# Substitutions in an antibody Fv against a bacterial HTH-like domain

The starting design is an antibody Fv modelled against a bacterial HTH-like domain-containing protein. All structures and outcomes here come from computational prediction, and none has been confirmed by experiment.

Target sequence: MTINELGTALGNLYHNAQEGEAVAMIHLFGIKYAKEIKEGRYNKKEIAKAAKMPESYGTEISKGVKLAQYVTVKEKIR

Starting design: VH: QVQLVQSGAEVKKPGASVKVSCKASGYTFTDSLMHWVRQAPGQRPEWMGWIFPYDGDTKYSQKFQDRVNLTRDTSASTVFMELINLRFEDTAIYYCIRERSNIPWGQGTLVTVSS VL: EIVLTQSPLSLPVTLGQPASISCRSSQDLDPLMRQLLLNWFQQRPGQSPRRLIYKLSNRASGVPDRFSGSGSGTDFTLRISRVEAEDIGVYYCMQTVGNQYTFGQGTRLEIK

H: and L: mark the binder's heavy and light chains, and unprefixed residues belong to the target. Numbering runs sequentially along each chain.

CDR-H3 and CDR-L3 meet the target from Asn12 to Glu19, where a helix runs into a loop, and H:Arg98 forms a salt bridge with Glu19. CDR-H2 covers the Lys52 to Pro54 loop. CDR-L1 rests against Ala9, Leu13 and Lys32 and reaches Lys76 and Ile77 near the C-terminus.

## 1. H:L33D/H:S101G/L:L32H

Predicted binding by the H:L33D/H:S101G/L:L32H variant falls far behind that of the parent, here the starting design. In the parent, H:Leu33 lies against His15, H:Ser101 hydrogen-bonds to the Asn16 backbone, and L:Leu32 touches Lys32 and Ile77. The variant cannot be placed reliably on the target. Making both leucines polar may cost hydrophobic packing, but the effects are not separable.

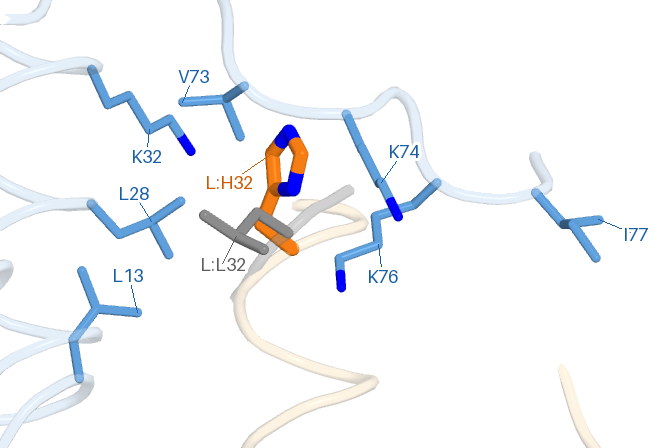
L:L32H, with the old side chain gray, the new one orange, and target residues including Lys32 and Ile77 blue. Here and below, any dashes link polar atoms that lie close in one sampled model; some don't hold up in repeat predictions, and the text doesn't count them.

## 2. H:R100S

The binder is altered by H:R100S, and its predicted grip on the target loosens sharply. H:Arg100 hydrogen-bonds to the backbone of Tyr14 and His15, while the serine variant yields no dependable pose. Arginine plausibly suits the exposed carbonyls at this helix end, which serine may be too short to reach.

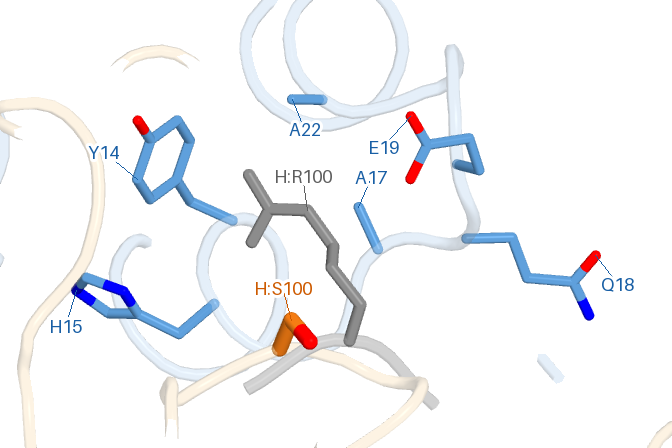
H:R100S beside target Tyr14, His15 and Glu19.

## 3. H:Y54R/H:E99N

Here H:Y54R/H:E99N is examined, and modelled binding is enhanced. H:Arg54 lies against Pro54, as the tyrosine did. H:Glu99 rested on His15, whereas H:Asn99 hydrogen-bonds to Asn16. Packing also develops between H:Asp31 and Pro54, H:Asp57 and Lys52, and H:Arg100 and His15.

A neutral amide may suit the neighbourhood of Glu19 better than another acid, though either substitution could be responsible. This variant becomes the parent.

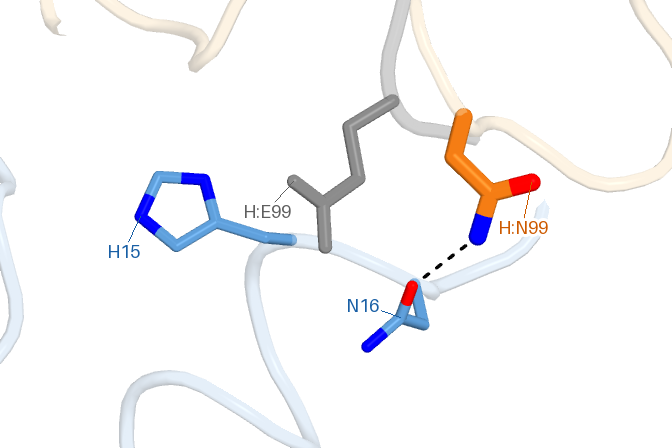
H:E99N with target His15 and Asn16.

## 4. H:I103G/L:P31E/L:L38R

The H:I103G/L:P31E/L:L38R substitutions compromise predicted affinity. H:Gly103 loses the isoleucine's faint contact with Glu19, L:Glu31 grazes Glu75 as proline did, and neither residue at L:38 holds a target contact. Elsewhere, H:Phe52 leaves Met53, H:Asp31 leaves Pro54, and H:Arg100 shifts its packing from His15 to Tyr14. The cost appears indirect, and the parent stays.

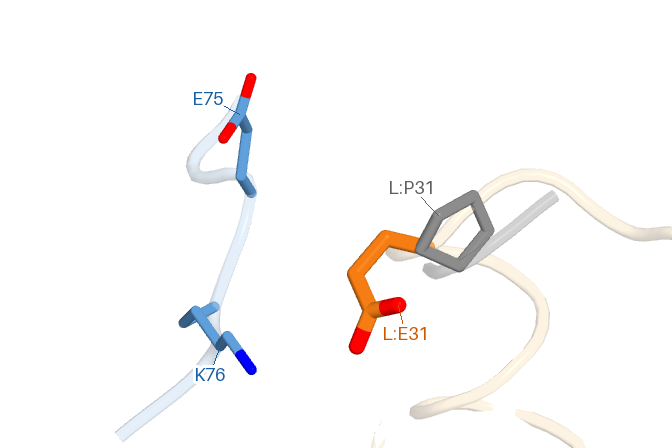
L:P31E near target Glu75 and Lys76.

## 5. H:R100G

With H:R100G, computed affinity is diminished versus the parent. H:Arg100 bonds to the Tyr14 backbone, lies along His15 and Glu19, and pairs with the Glu19 charge. Glycine exchanges all this for a main-chain hydrogen bond with the His15 backbone. Its flexibility may permit an approach that serine cannot make, but on its own this does not compensate.

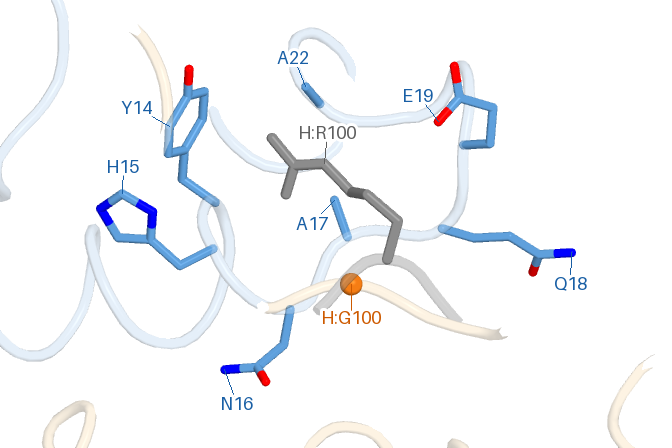
H:R100G against the target segment from Tyr14 to Glu19.

## 6. H:R54M

The predicted effect of H:R54M on binding is neutral. Methionine covers Pro54 as arginine and tyrosine do, suggesting that this contact needs nonpolar surface more than charge. The salt bridge from H:Arg100 to Glu19 disappears without evident cost. The parent keeps H:Arg54.

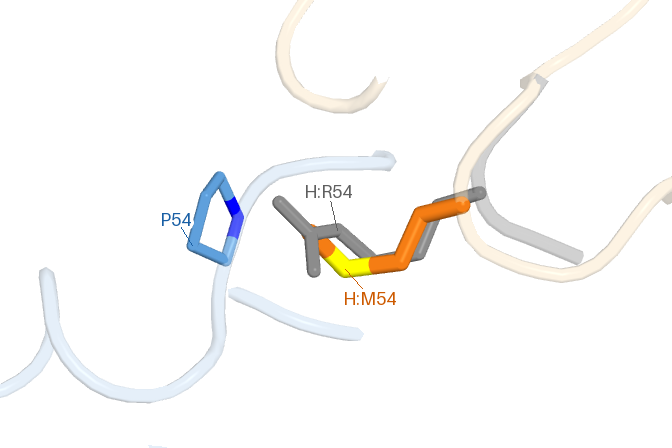
H:R54M next to target Pro54.

## 7. H:R100G/L:N58E

Modelled binding by the H:R100G/L:N58E variant trails that of the parent. Glycine again trades the arginine contacts for the His15 backbone bond, and H:Asn99 gives up its bond to Asn16 while settling against His15. Position L:58 has no stable target contact as either residue, so the added acid seems to offer no remedy.

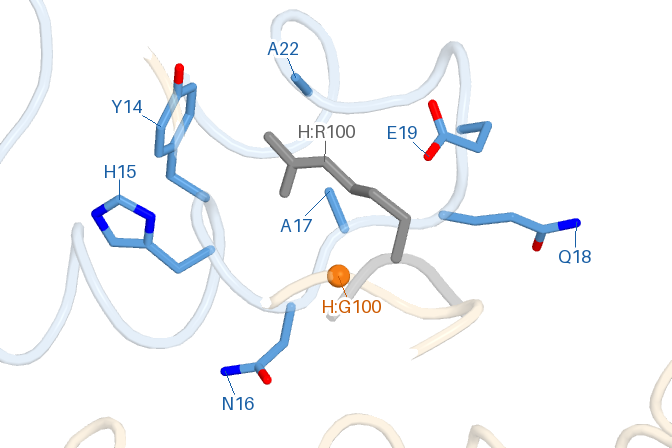
H:R100G with target Tyr14, His15 and Glu19.

## 8. H:R100G/L:P31E/L:N58E

The binder is altered by H:R100G/L:P31E/L:N58E, which is expected to loosen its grip. H:Gly100 bonds to the His15 backbone as before, L:Glu58 stays out of contact, and L:Glu31 brushes Lys76 as well as Glu75. L:Asp30 gains a salt bridge to Lys76, but H:Arg98 loses its bridge to Glu19 and H:Asn99 its bond to Asn16. The heavy-chain losses may outweigh the gains in CDR-L1.

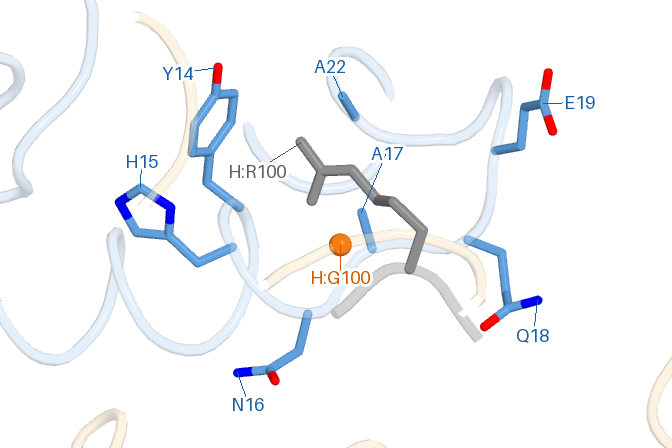
H:R100G near target His15, Asn16 and Glu19.

## 9. H:F52Q/H:S101W/L:L32W

Here H:F52Q/H:S101W/L:L32W is examined, and predicted binding is diminished. H:Trp101 lies on Ala17 and Gln18, which serine only skimmed. L:Trp32 keeps the leucine's contacts, spreads onto Leu13, Leu28, Val73 and Glu75, and bonds to the Lys74 backbone.

However, H:Gln52 replaces aromatic packing on Lys52 and Met53 with a hydrogen bond to the Lys52 backbone, and H:Asp31 releases Tyr14 and Pro54. Losing the ring may cost more than the tryptophans add, although their bulk could also be at fault.

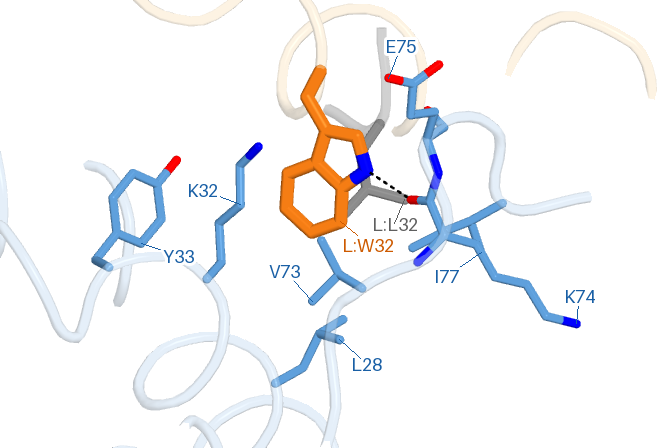
L:L32W among target Leu28, Lys32, Val73, Lys74 and Ile77.

## 10. H:R100G/L:L38R

The H:R100G/L:L38R pair leaves predicted affinity about intact. H:Gly100 makes its usual exchange of arginine contacts for the His15 backbone bond. H:Asn99 moves its hydrogen bond from Asn16 to His15, and L:Met33 regains Asn12. Since H:R100G alone is unfavorable, L:Arg38 appears to compensate, presumably indirectly, because like the leucine it has no lasting target contact. The parent is unchanged.

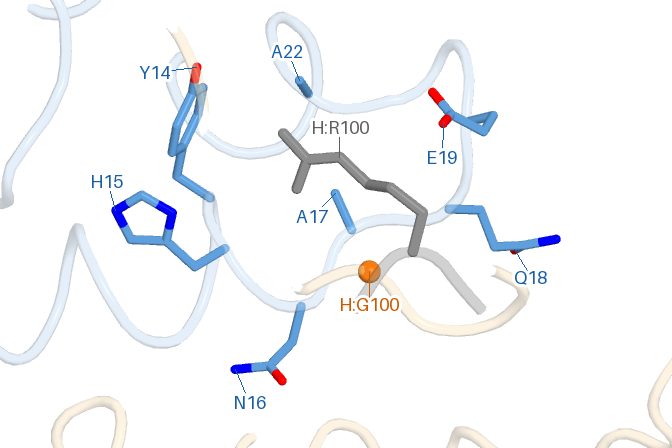
H:R100G alongside target Tyr14, His15 and Asn16.

## 11. H:F52N/H:R100S

With H:F52N/H:R100S, computed affinity is greatly diminished versus the parent. The substitutions remove the ring that covers Lys52 and Met53 and the arginine that engages Tyr14, His15 and Glu19. No trustworthy pose emerges. H:R100S was already damaging in the starting design, so the share due to H:Asn52 is unclear.

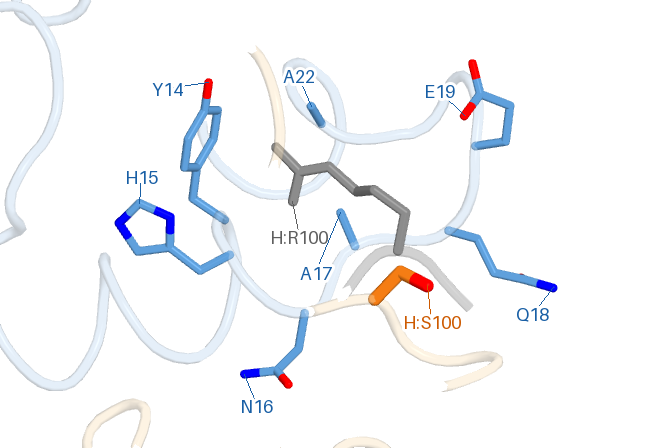
H:R100S facing target residues Tyr14 through Glu19.

## 12. H:R100G/H:I103G/L:P31E

The predicted effect of H:R100G/H:I103G/L:P31E on binding is positive. The His15 backbone bond again replaces the arginine contacts, H:Gly103 drops a marginal contact with Glu19, and L:Glu31 skims Glu75 and Lys76. In CDR-L1, L:Asp30 switches its salt bridge from Lys32 to Lys76, L:Leu32 bonds backbone to backbone with Glu75, and L:Met33 reaches Leu28. Hydrogen bonds from H:Asn99 to Asn16 and L:Tyr54 to Gln18 are lost.

Each substitution has appeared in a poorer variant, so the benefit seems to depend on the combination. A more flexible CDR-H3 may let CDR-L1 settle against the target's tail. All three pass into the new parent.

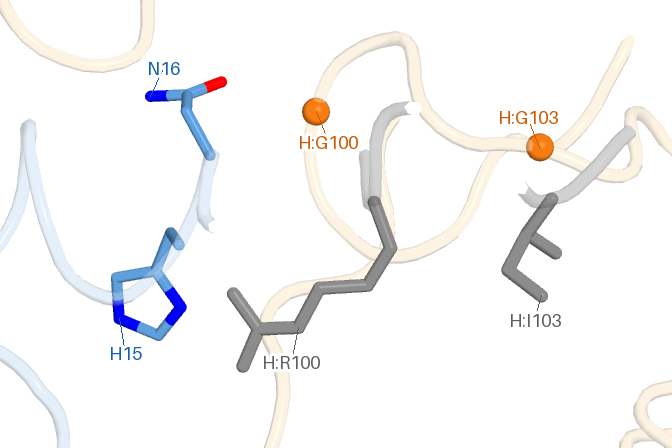
H:R100G and H:I103G near target His15 and Asn16, with the old binder laid onto the new pose.

## 13. H:F52N

Predicted binding by the H:F52N variant trails that of the parent. Phenylalanine covers Lys52 and Met53, whereas asparagine hardly reaches Lys52. H:Asp31 also loses Tyr14 and Pro54, as it did in the H:Gln52 variant, and new CDR-L1 contacts do not make up the difference. The ring probably both supplies hydrophobic surface and steadies its neighbours.

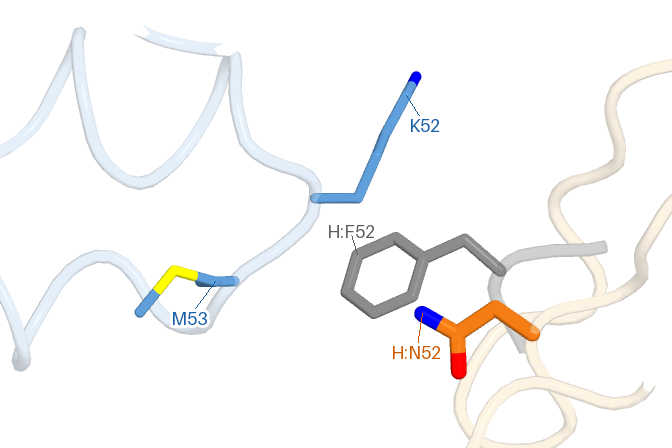
H:F52N with target Lys52 and Met53.

## 14. H:F52N/L:Q35R

The binder is altered by H:F52N/L:Q35R, and its modelled grip is loosened severely. In the parent, L:Gln35 lies along Lys76 and Ile77 and bonds to the Ile77 backbone. With both it and H:Phe52 replaced, no reliable placement is found. The drop exceeds that of H:F52N alone, implicating L:Arg35, whose charge may be unwelcome near Lys74 and Lys76.

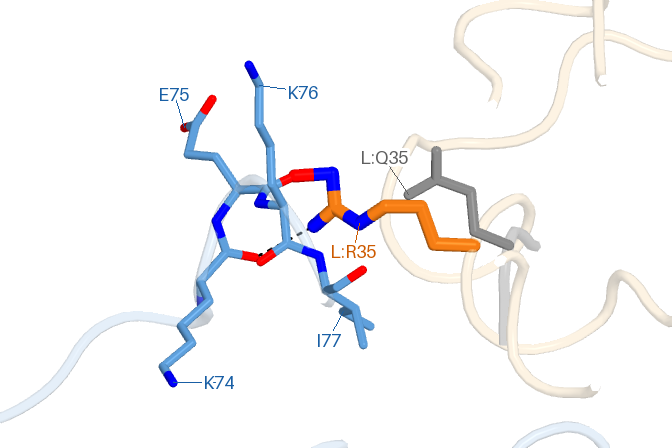
L:Q35R beside target Lys74, Glu75, Lys76 and Ile77.

## 15. L:S57M

Here L:S57M is examined, and computed binding is essentially unaffected. Methionine rests against Ile77, which serine only grazes. This contact at the target's tail may be too exposed to add much, and L:Ser57 stays.

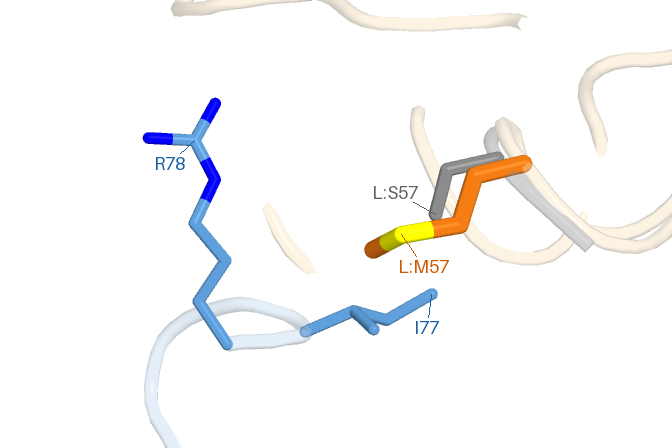
L:S57M near target Ile77 and Arg78.

## 16. H:D57S

The H:D57S substitution spares predicted affinity. Aspartate lies against Lys52 and forms a salt bridge with it, while serine offers a hydrogen bond instead. A neutral polar partner therefore seems sufficient for this lysine. The parent keeps H:Asp57.

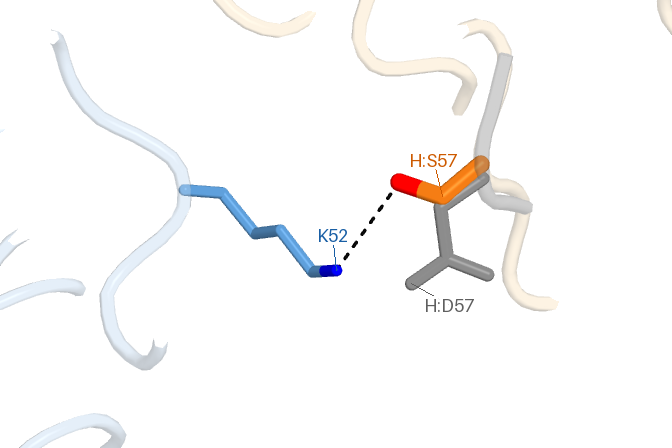
H:D57S next to target Lys52.

## 17. L:L36I

With L:L36I, predicted affinity improves over the parent. Leucine makes glancing contacts with Leu13, Met25, Leu28 and Ile77. Isoleucine has no persistent contact, so its own interactions do not explain the gain.

The pose shifts: H:Ser101 gains a backbone hydrogen bond to Asn16, and L:Glu31 settles on Lys76 and bonds to the Ile77 backbone. The L:Asp30 bridge to Lys76 is lost, as is some heavy-chain packing at Lys52 and Pro54. The β-branched side chain may reshape CDR-L1, and the substitution is kept.

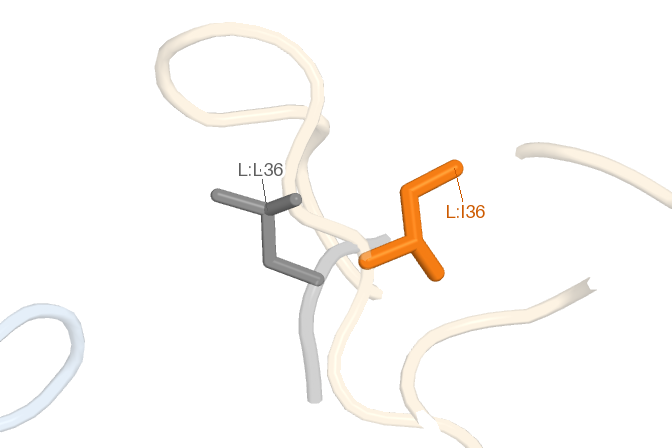
L:L36I, with the old binder laid onto the new pose and no target residue close enough to draw.

## The resulting design and what the target favors

The best design carries H:Y54R/H:E99N/H:R100G/H:I103G/L:P31E/L:L36I. It is predicted to bind far better than the start, and its interface is modelled with confidence.

Final design: VH: QVQLVQSGAEVKKPGASVKVSCKASGYTFTDSLMHWVRQAPGQRPEWMGWIFPRDGDTKYSQKFQDRVNLTRDTSASTVFMELINLRFEDTAIYYCIRNGSNGPWGQGTLVTVSS VL: EIVLTQSPLSLPVTLGQPASISCRSSQDLDELMRQILLNWFQQRPGQSPRRLIYKLSNRASGVPDRFSGSGSGTDFTLRISRVEAEDIGVYYCMQTVGNQYTFGQGTRLEIK

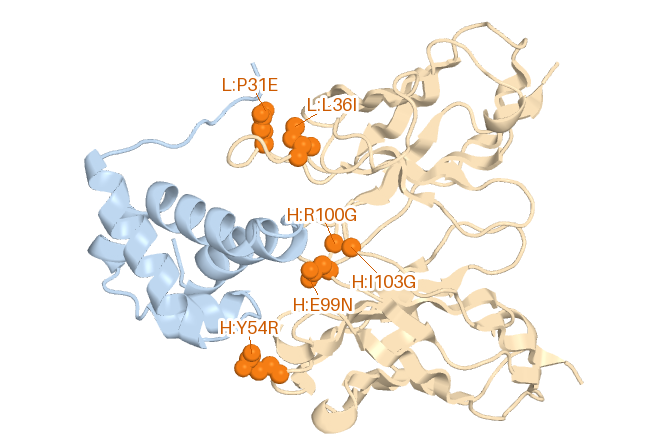
The whole final complex, with the target pale blue, the binder pale orange, and side chains that differ from the start as orange spheres.

At the Lys52 to Pro54 loop, the predictions favor an aromatic ring at H:52, beside H:Trp50. Position H:54 accepts arginine or methionine over Pro54, and H:57 accepts aspartate or serine as a partner for Lys52.

From Asn12 to Glu19, the favored design relies largely on hydrogen bonds, made by H:Asp31, H:Gly100, H:Ser101, L:Tyr54, L:Lys55, L:Thr96 and L:Gly98, together with the H:Arg98 salt bridge. Arginine is preferred at H:100 unless glycine has suitable companions, the best seen being H:Gly103 with L:Glu31.

In CDR-L1, the favored pose has isoleucine at L:36 and sets the nonpolar L:Leu32 and L:Met33 on the patch around Leu13, while L:Glu31 and L:Arg34 hold the target's tail.

The predictions argue against serine at H:100, a small polar residue at H:52 and, at least alongside H:F52N, arginine at L:35. Added contacts alone do not ensure better predicted binding, and substitutions that may change a loop's shape are best judged in combination.